The surface this binder covers belongs to a DUF4136 domain-containing protein from Cytophagales. It runs from a helix with exposed aromatic and charged side chains, across neighbouring strands, to loops rich in asparagine and glutamine.

The target sequence is: MKRSDWFAMGLILSMIVGCENGSKFEHLVEKELSSGQRNDSLFLNFYFGITREEFFSRGWEQNKQGLIAQGPRNQNIKYIMPNNEKGNSPIQMLFYPVFDDQNKIKTMNLTFNYSGWSPWGRKYFSDSLAIALQDTLERWYGGNEFVLMPVEEKEVWVKLDGNRLISLTIEDEQYVRGFIKDLTHPENKIQ

We start from this 65-residue helical minibinder: MKKVTPEDLQALLDEVEATTDPEEKEKKKAELKALMDEALKEGDNSEAMNSVIRRVFMVLYGLGQ

The binder's second helix lies against the target helix, around Arg52, Phe56 and Trp60, while its third reaches across to target Ile77 and Tyr96. Every structure and binding outcome we will see comes from computation, with none measured in the laboratory. Each variant is built on the current lead, the best design so far, and compared with it.

## Variant 1: Glu42Gln and Met58Gln

Glu42Gln with Met58Gln is predicted to be severely damaging, leaving no reliable binding pose. Binder Glu42, in the second helix, has no steady target contact. Met58, in the third, nestles among target Asn74, Gln75, Asn76, Ile77 and Tyr96. A polar amide may suit that spot poorly, though the pairing prevents us from assigning blame.

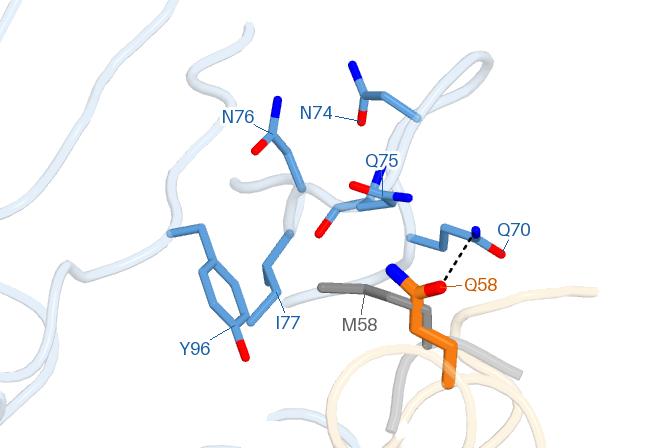
Met58Gln, with the old side chain gray, the new one orange, and target residues including Asn76, Ile77 and Tyr96 blue. Dashes in these pictures mark polar contacts in a single prediction; some don't hold up in repeat predictions, and the text doesn't count them.

## Variant 2: Leu40Phe

Leu40Phe ranks far lower, and its placement on the target becomes uncertain. The original leucine, in the second helix, rests against target Arg52, Glu53 and Phe56. Phenylalanine is hydrophobic too, so the likely problem is fitting a larger, flat ring there.

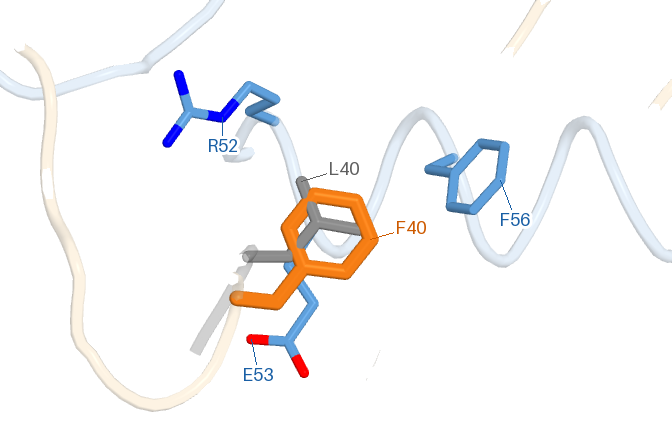
Leu40Phe beside target Arg52, Glu53 and Phe56.

## Variant 3: Phe57Tyr

With Phe57Tyr, predicted binding is sharply reduced. Phe57 projects from the third helix onto a hydrophobic patch formed by target Phe55, Phe56 and Ile77. Adding just a hydroxyl leaves no dependable pose, suggesting that the patch lacks room or a partner for a polar tip.

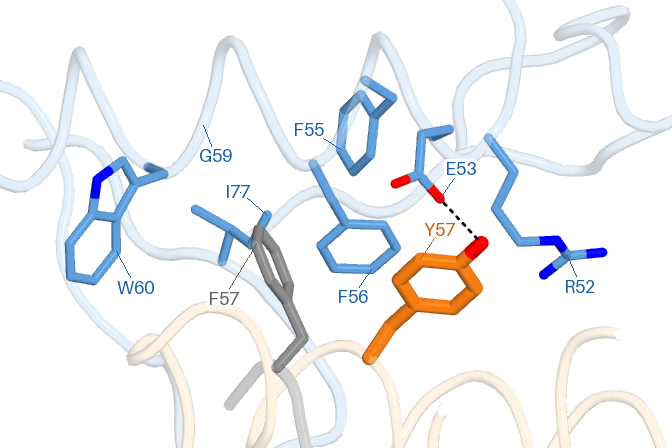
Phe57Tyr among target residues including Phe55, Phe56 and Ile77.

## Variant 4: Asn50Asp and Met58Gln

Asn50Asp with Met58Gln underperforms badly in silico, with no trustworthy complex. Asn50, in the third helix, originally hydrogen-bonds to target Arg52, an interaction that aspartate could in principle keep. Glutamine at binder position 58 has now appeared in two failed pairs, which casts suspicion on it without isolating it.

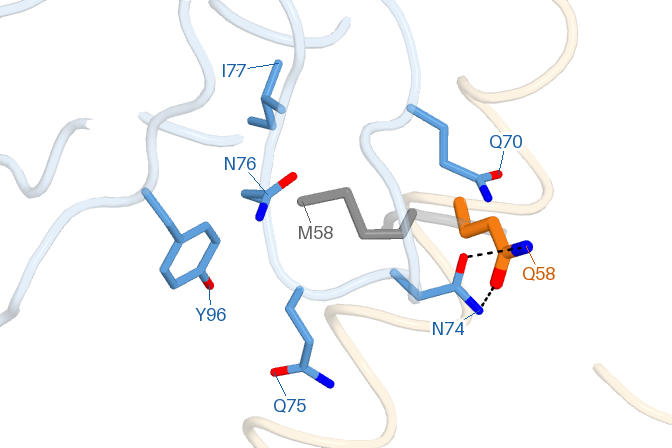
Met58Gln near target Asn74, Asn76, Ile77 and Tyr96.

## Variant 5: Gln65Leu

Gln65Leu is predicted to be very harmful. The binder's terminal glutamine only grazes target Asn63, Ile68 and Ala69, whereas the leucine settles against target Trp60. That looks like a reasonable hydrophobic pairing, and the contacts do not explain the loss.

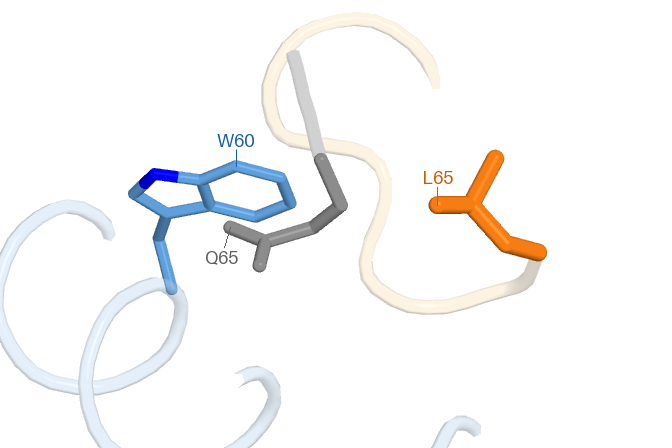
Gln65Leu beside target Trp60, with the old binder superimposed on the new pose.

## Variant 6: Asn50Thr and Met58Leu

The combination of Asn50Thr and Met58Leu ranks much lower and cannot be placed with confidence. Threonine may be too short to reach target Arg52 as asparagine does. Branched leucine may not follow methionine's flexible path between target Ile77 and Tyr96. Either or both could be responsible.

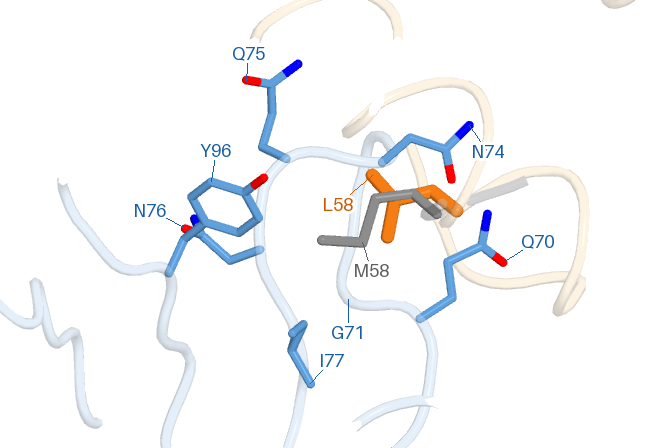
Met58Leu near target Asn76, Ile77 and Tyr96, with the variant overlaid on the earlier design's pose.

## Variant 7: Ile53Leu and Arg54Met

Predicted binding is greatly reduced by Ile53Leu with Arg54Met, both in the third helix. Leu53 meets target Arg52 and Phe56, where isoleucine only brushed Arg52. Binder Arg54 hydrogen-bonds to target Asn76 and the Gln75 backbone and leans on Tyr96. Methionine gives this up for nonpolar contact with target Phe55, Phe56, Ile77 and Pro97.

Elsewhere, binder Met58 trades target Tyr96 for Gln70, Lys33 leaves target Trp60, and Tyr61 loses its bond to the target's Gly59 backbone. Losing the arginine's polar anchor is a plausible cause, though it is not tested alone here.

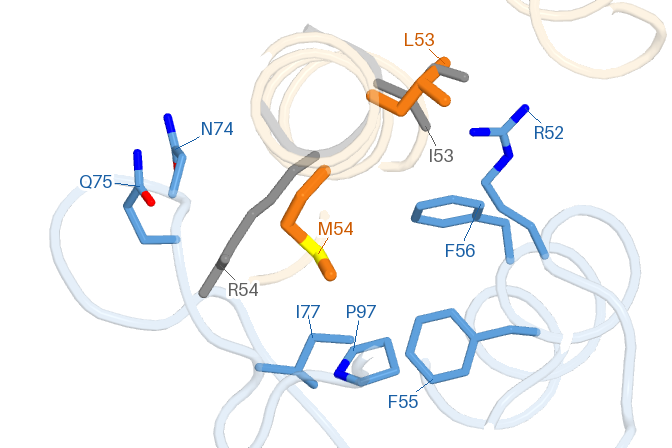
Arg54Met and Ile53Leu with target residues including Arg52, Phe56, Gln75 and Ile77.

## Variant 8: Phe57Leu

Phe57Leu is predicted to be highly damaging, and no convincing pose emerges. Leucine keeps the hydrophobic character but offers less surface to target Phe55, Phe56 and Ile77. Together with the tyrosine result, this suggests that the patch favors a fully nonpolar aromatic ring.

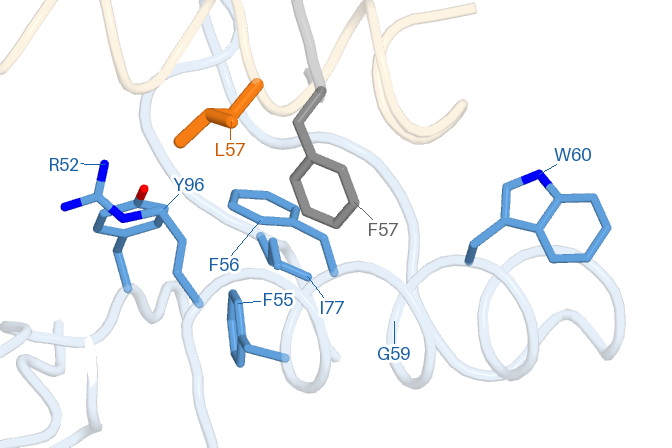
Phe57Leu facing target Phe55, Phe56, Trp60 and Ile77.

## Variant 9: Asn50Met

On its own, Asn50Met ranks far lower, with the binding mode unresolved. Methionine has no oxygen to take over asparagine's hydrogen bond with target Arg52. We can infer that this binder position needs a polar partner for the arginine.

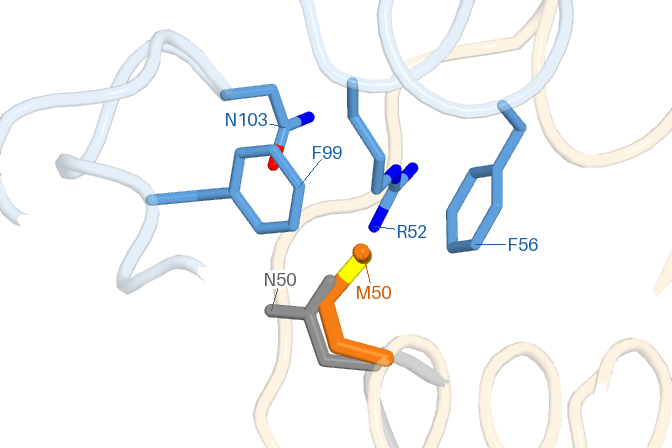
Asn50Met near target Arg52, Phe99 and Asn103, with the variant superimposed on the earlier design's pose.

## Variant 10: Leu40Gln and Arg54Trp

Leu40Gln with Arg54Trp underperforms by a wide margin in silico and yields no reliable complex. Glutamine puts a polar group where leucine meets target Phe56. Tryptophan is unlikely to reproduce arginine's bonds to target Gln75 and Asn76. We cannot separate the two effects.

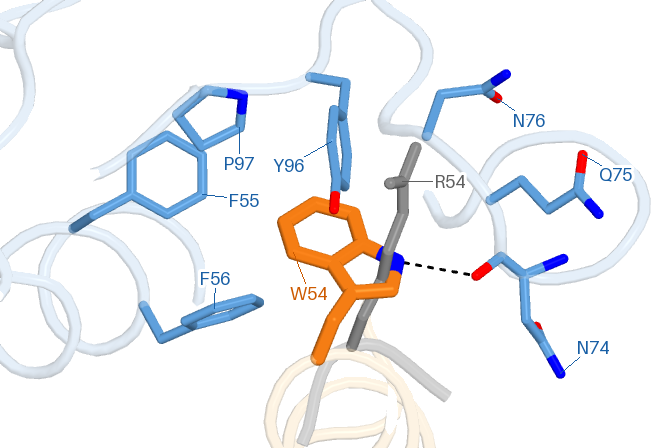
Arg54Trp beside target Gln75, Asn76 and Tyr96.

## Variant 11: Leu40Thr

Leu40Thr is predicted to be strongly harmful, again without a settled pose. Shorter and more polar, threonine probably cannot fill leucine's place against target Arg52, Glu53 and Phe56. Since phenylalanine also fares badly, the site seems selective for size and shape.

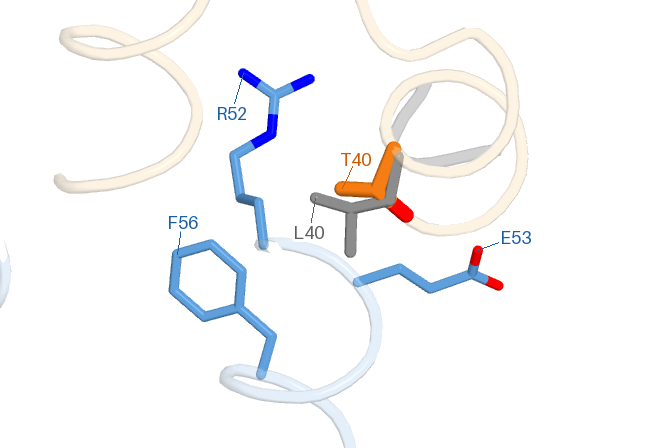
Leu40Thr against target Arg52, Glu53 and Phe56, with the variant overlaid on the earlier design's pose.

## Variant 12: Met49Trp and Phe57Asp

With Met49Trp and Phe57Asp, predicted binding is drastically reduced and the docking is uncertain. Met49, in the third helix, has only marginal contact with target Arg52. Aspartate replaces the ring at binder position 57 with a charge facing a hydrophobic patch. That is the likelier culprit given the single mutations there, although the bulky tryptophan may contribute.

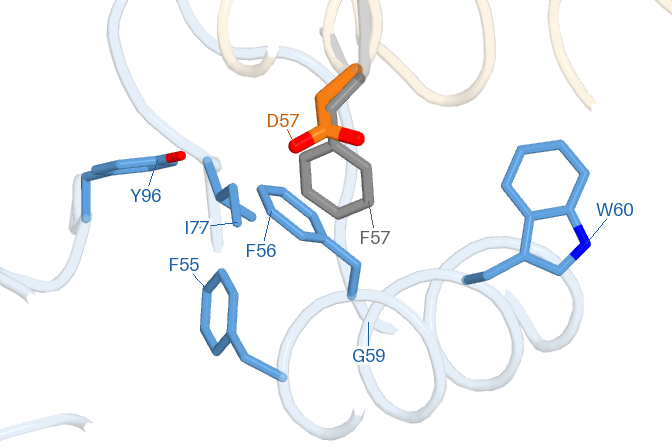
Phe57Asp near target Phe55, Phe56 and Ile77, with the variant placed on the earlier design's pose.

## Variant 13: Asp37Ile and Ile53Phe

Asp37Ile with Ile53Phe is predicted to be advantageous, and this variant becomes the current lead. In the second helix, Asp37 has no steady target contact, while isoleucine lightly touches target Glu53 and Phe56. Phe53 lies against target Arg52, which the smaller isoleucine only skimmed.

Binder Asn50 and Phe57 also close in on that arginine, and Asn45 meets target Asn103. In exchange, binder Leu40 leaves target Phe56, Asp44 loses its backbone bond to target Arg52, and Tyr61 loses its bond to the target's Gly59 backbone. Aromatic rings pair well with arginine, which may explain the gain, but the credit belongs to both mutations together.

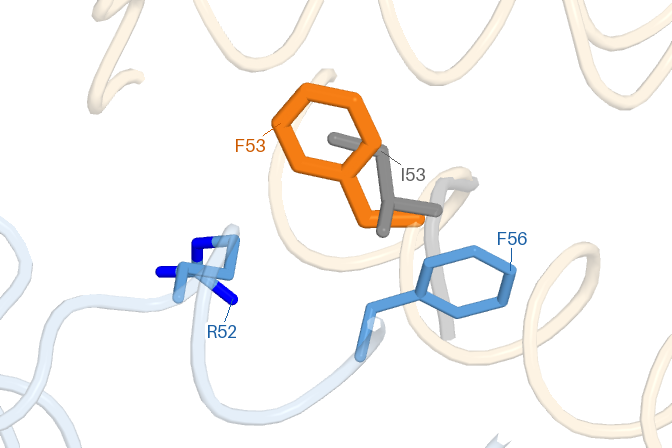
Ile53Phe with target Arg52 and Phe56.

## Variant 14: Tyr61Ile

Tyr61Ile ranks far higher and takes over as the current lead. Late in the third helix, the tyrosine hydrogen-bonds to the backbone of target Phe56 and touches that residue along with Gly59, Trp60, Asn63 and Ile77. Isoleucine instead sits against target Asn63, Ala69 and Gln70.

Binder Met36 and Ile37 now reach target Trp60, and Leu40 regains target Phe56. Meanwhile binder Lys33 leaves Phe56, and Asn50 and Phe57 ease away from target Arg52. The smaller side chain may let the second helix seat better, outweighing the tyrosine's lost hydrogen bond.

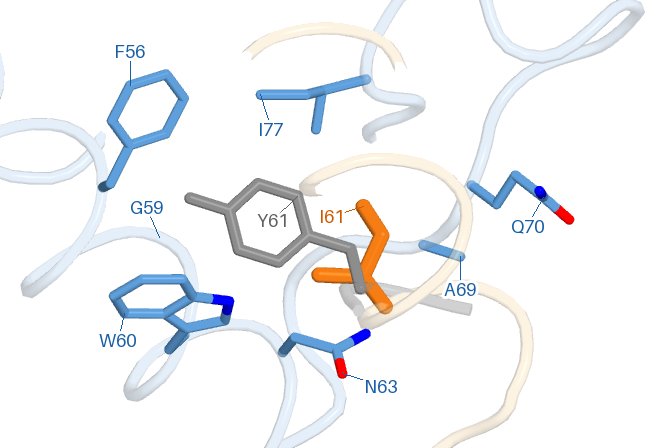
Tyr61Ile among target residues including Trp60, Asn63, Ala69 and Gln70.

## Variant 15: Lys29Gly and Asn50Asp

Predicted binding is improved by Lys29Gly with Asn50Asp, and both are carried into the current lead. Position 29, in the second helix, has no steady target contact before or after. Asp50 lies against target Arg52 and turns the hydrogen bond into a salt bridge. Backbone bonds from binder Asp44 to target Arg52 and from binder Met58 to target Gln70 disappear.

Charge pairing is the natural explanation, though the glycine may play a part. Aspartate's earlier poor showing came with Met58Gln and on a different lead, so a failed pair need not condemn both members.

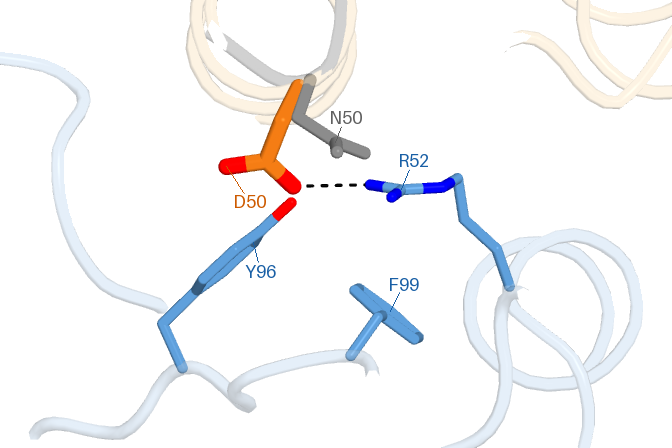
Asn50Asp beside target Arg52, Tyr96 and Phe99.

## Variant 16: Arg54Phe

Arg54Phe underperforms in silico and is not kept. The ring touches target Phe56, Gln75, Asn76, Ile77 and Tyr96, but cannot make arginine's hydrogen bonds to Asn76 and the Gln75 backbone. Binder Met58 also shifts from target Tyr96 to Gln70, gaining a backbone bond there. This single mutation suggests that broader nonpolar contact does not repay the lost bonds to the target loop.

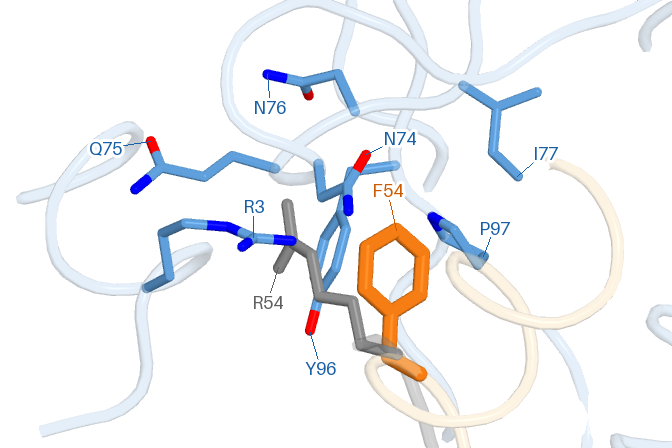
Arg54Phe near target Gln75, Asn76, Ile77 and Tyr96.

## Variant 17: Asp50Glu

Asp50Glu is predicted to be tolerated, ranking about level with the current lead, which keeps its aspartate. Glutamate preserves the salt bridge to target Arg52, hydrogen-bonds to target Tyr96 and reaches target Phe99, while binder Asp44 recovers its backbone bond to Arg52. These additions bring no clear gain, suggesting that the shared negative charge matters more than length.

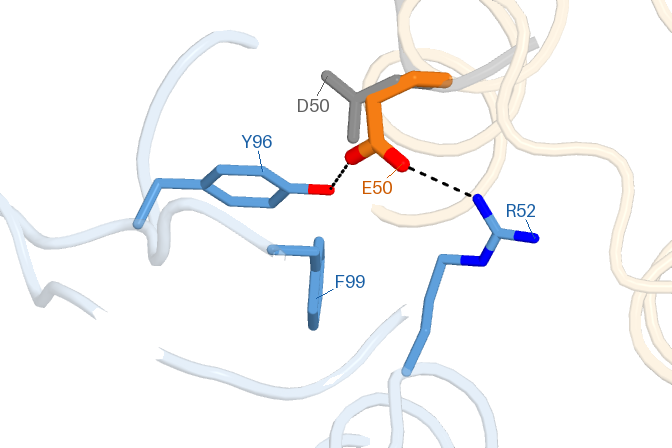
Asp50Glu with target Arg52, Tyr96 and Phe99.

## What the target asks of a binder

The best design overall carries Lys29Gly, Asp37Ile, Asn50Asp, Ile53Phe and Tyr61Ile. It ranks far higher than the start, and its interface is modelled with confidence.

Its sequence is: MKKVTPEDLQALLDEVEATTDPEEKEKKGAELKALMIEALKEGDNSEAMDSVFRRVFMVLIGLGQ

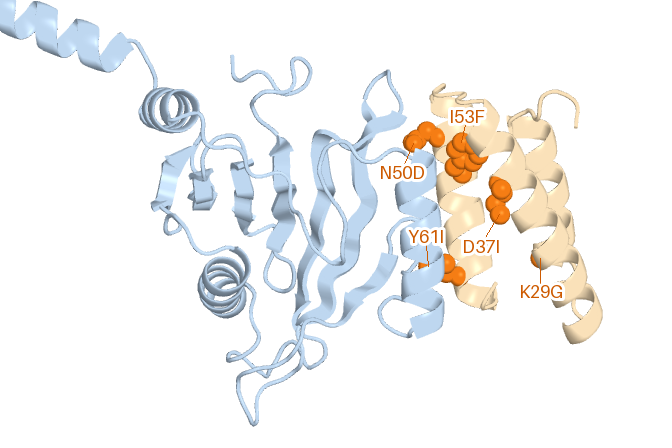
The final complex, with the target pale blue, the binder pale orange, and side chains that differ from the start as orange spheres.

The predictions favor nonpolar cover over the target helix. Binder Leu40 meets target Arg52, Glu53 and Phe56, and Phe57 spans target Phe56, Gly59, Trp60 and Ile77. Binder Lys33, Met36, Ile37 and Leu60 gather around Trp60. At binder position 61, compact isoleucine is strongly preferred to tyrosine beside target Asn63, Ala69 and Gln70.

Around that core, the predictions favor matched polar partners. Target Arg52 suits an aspartate or glutamate at binder position 50, with Phe53 alongside, though that ring is tested only together with Ile37. The target's Gln75 and Asn76 suit the hydrogen bonds of binder Arg54. Met58, against target Ile77 and Tyr96, appears worth keeping, although it is never mutated alone.

The predictions argue against a bulkier or a smaller, polar residue at binder position 40, altering the ring at 57, methionine at 50, hydrophobic replacements at 54, and leucine at 65. On this surface, they reward the fit and chemistry of a contact more than the mere addition of one.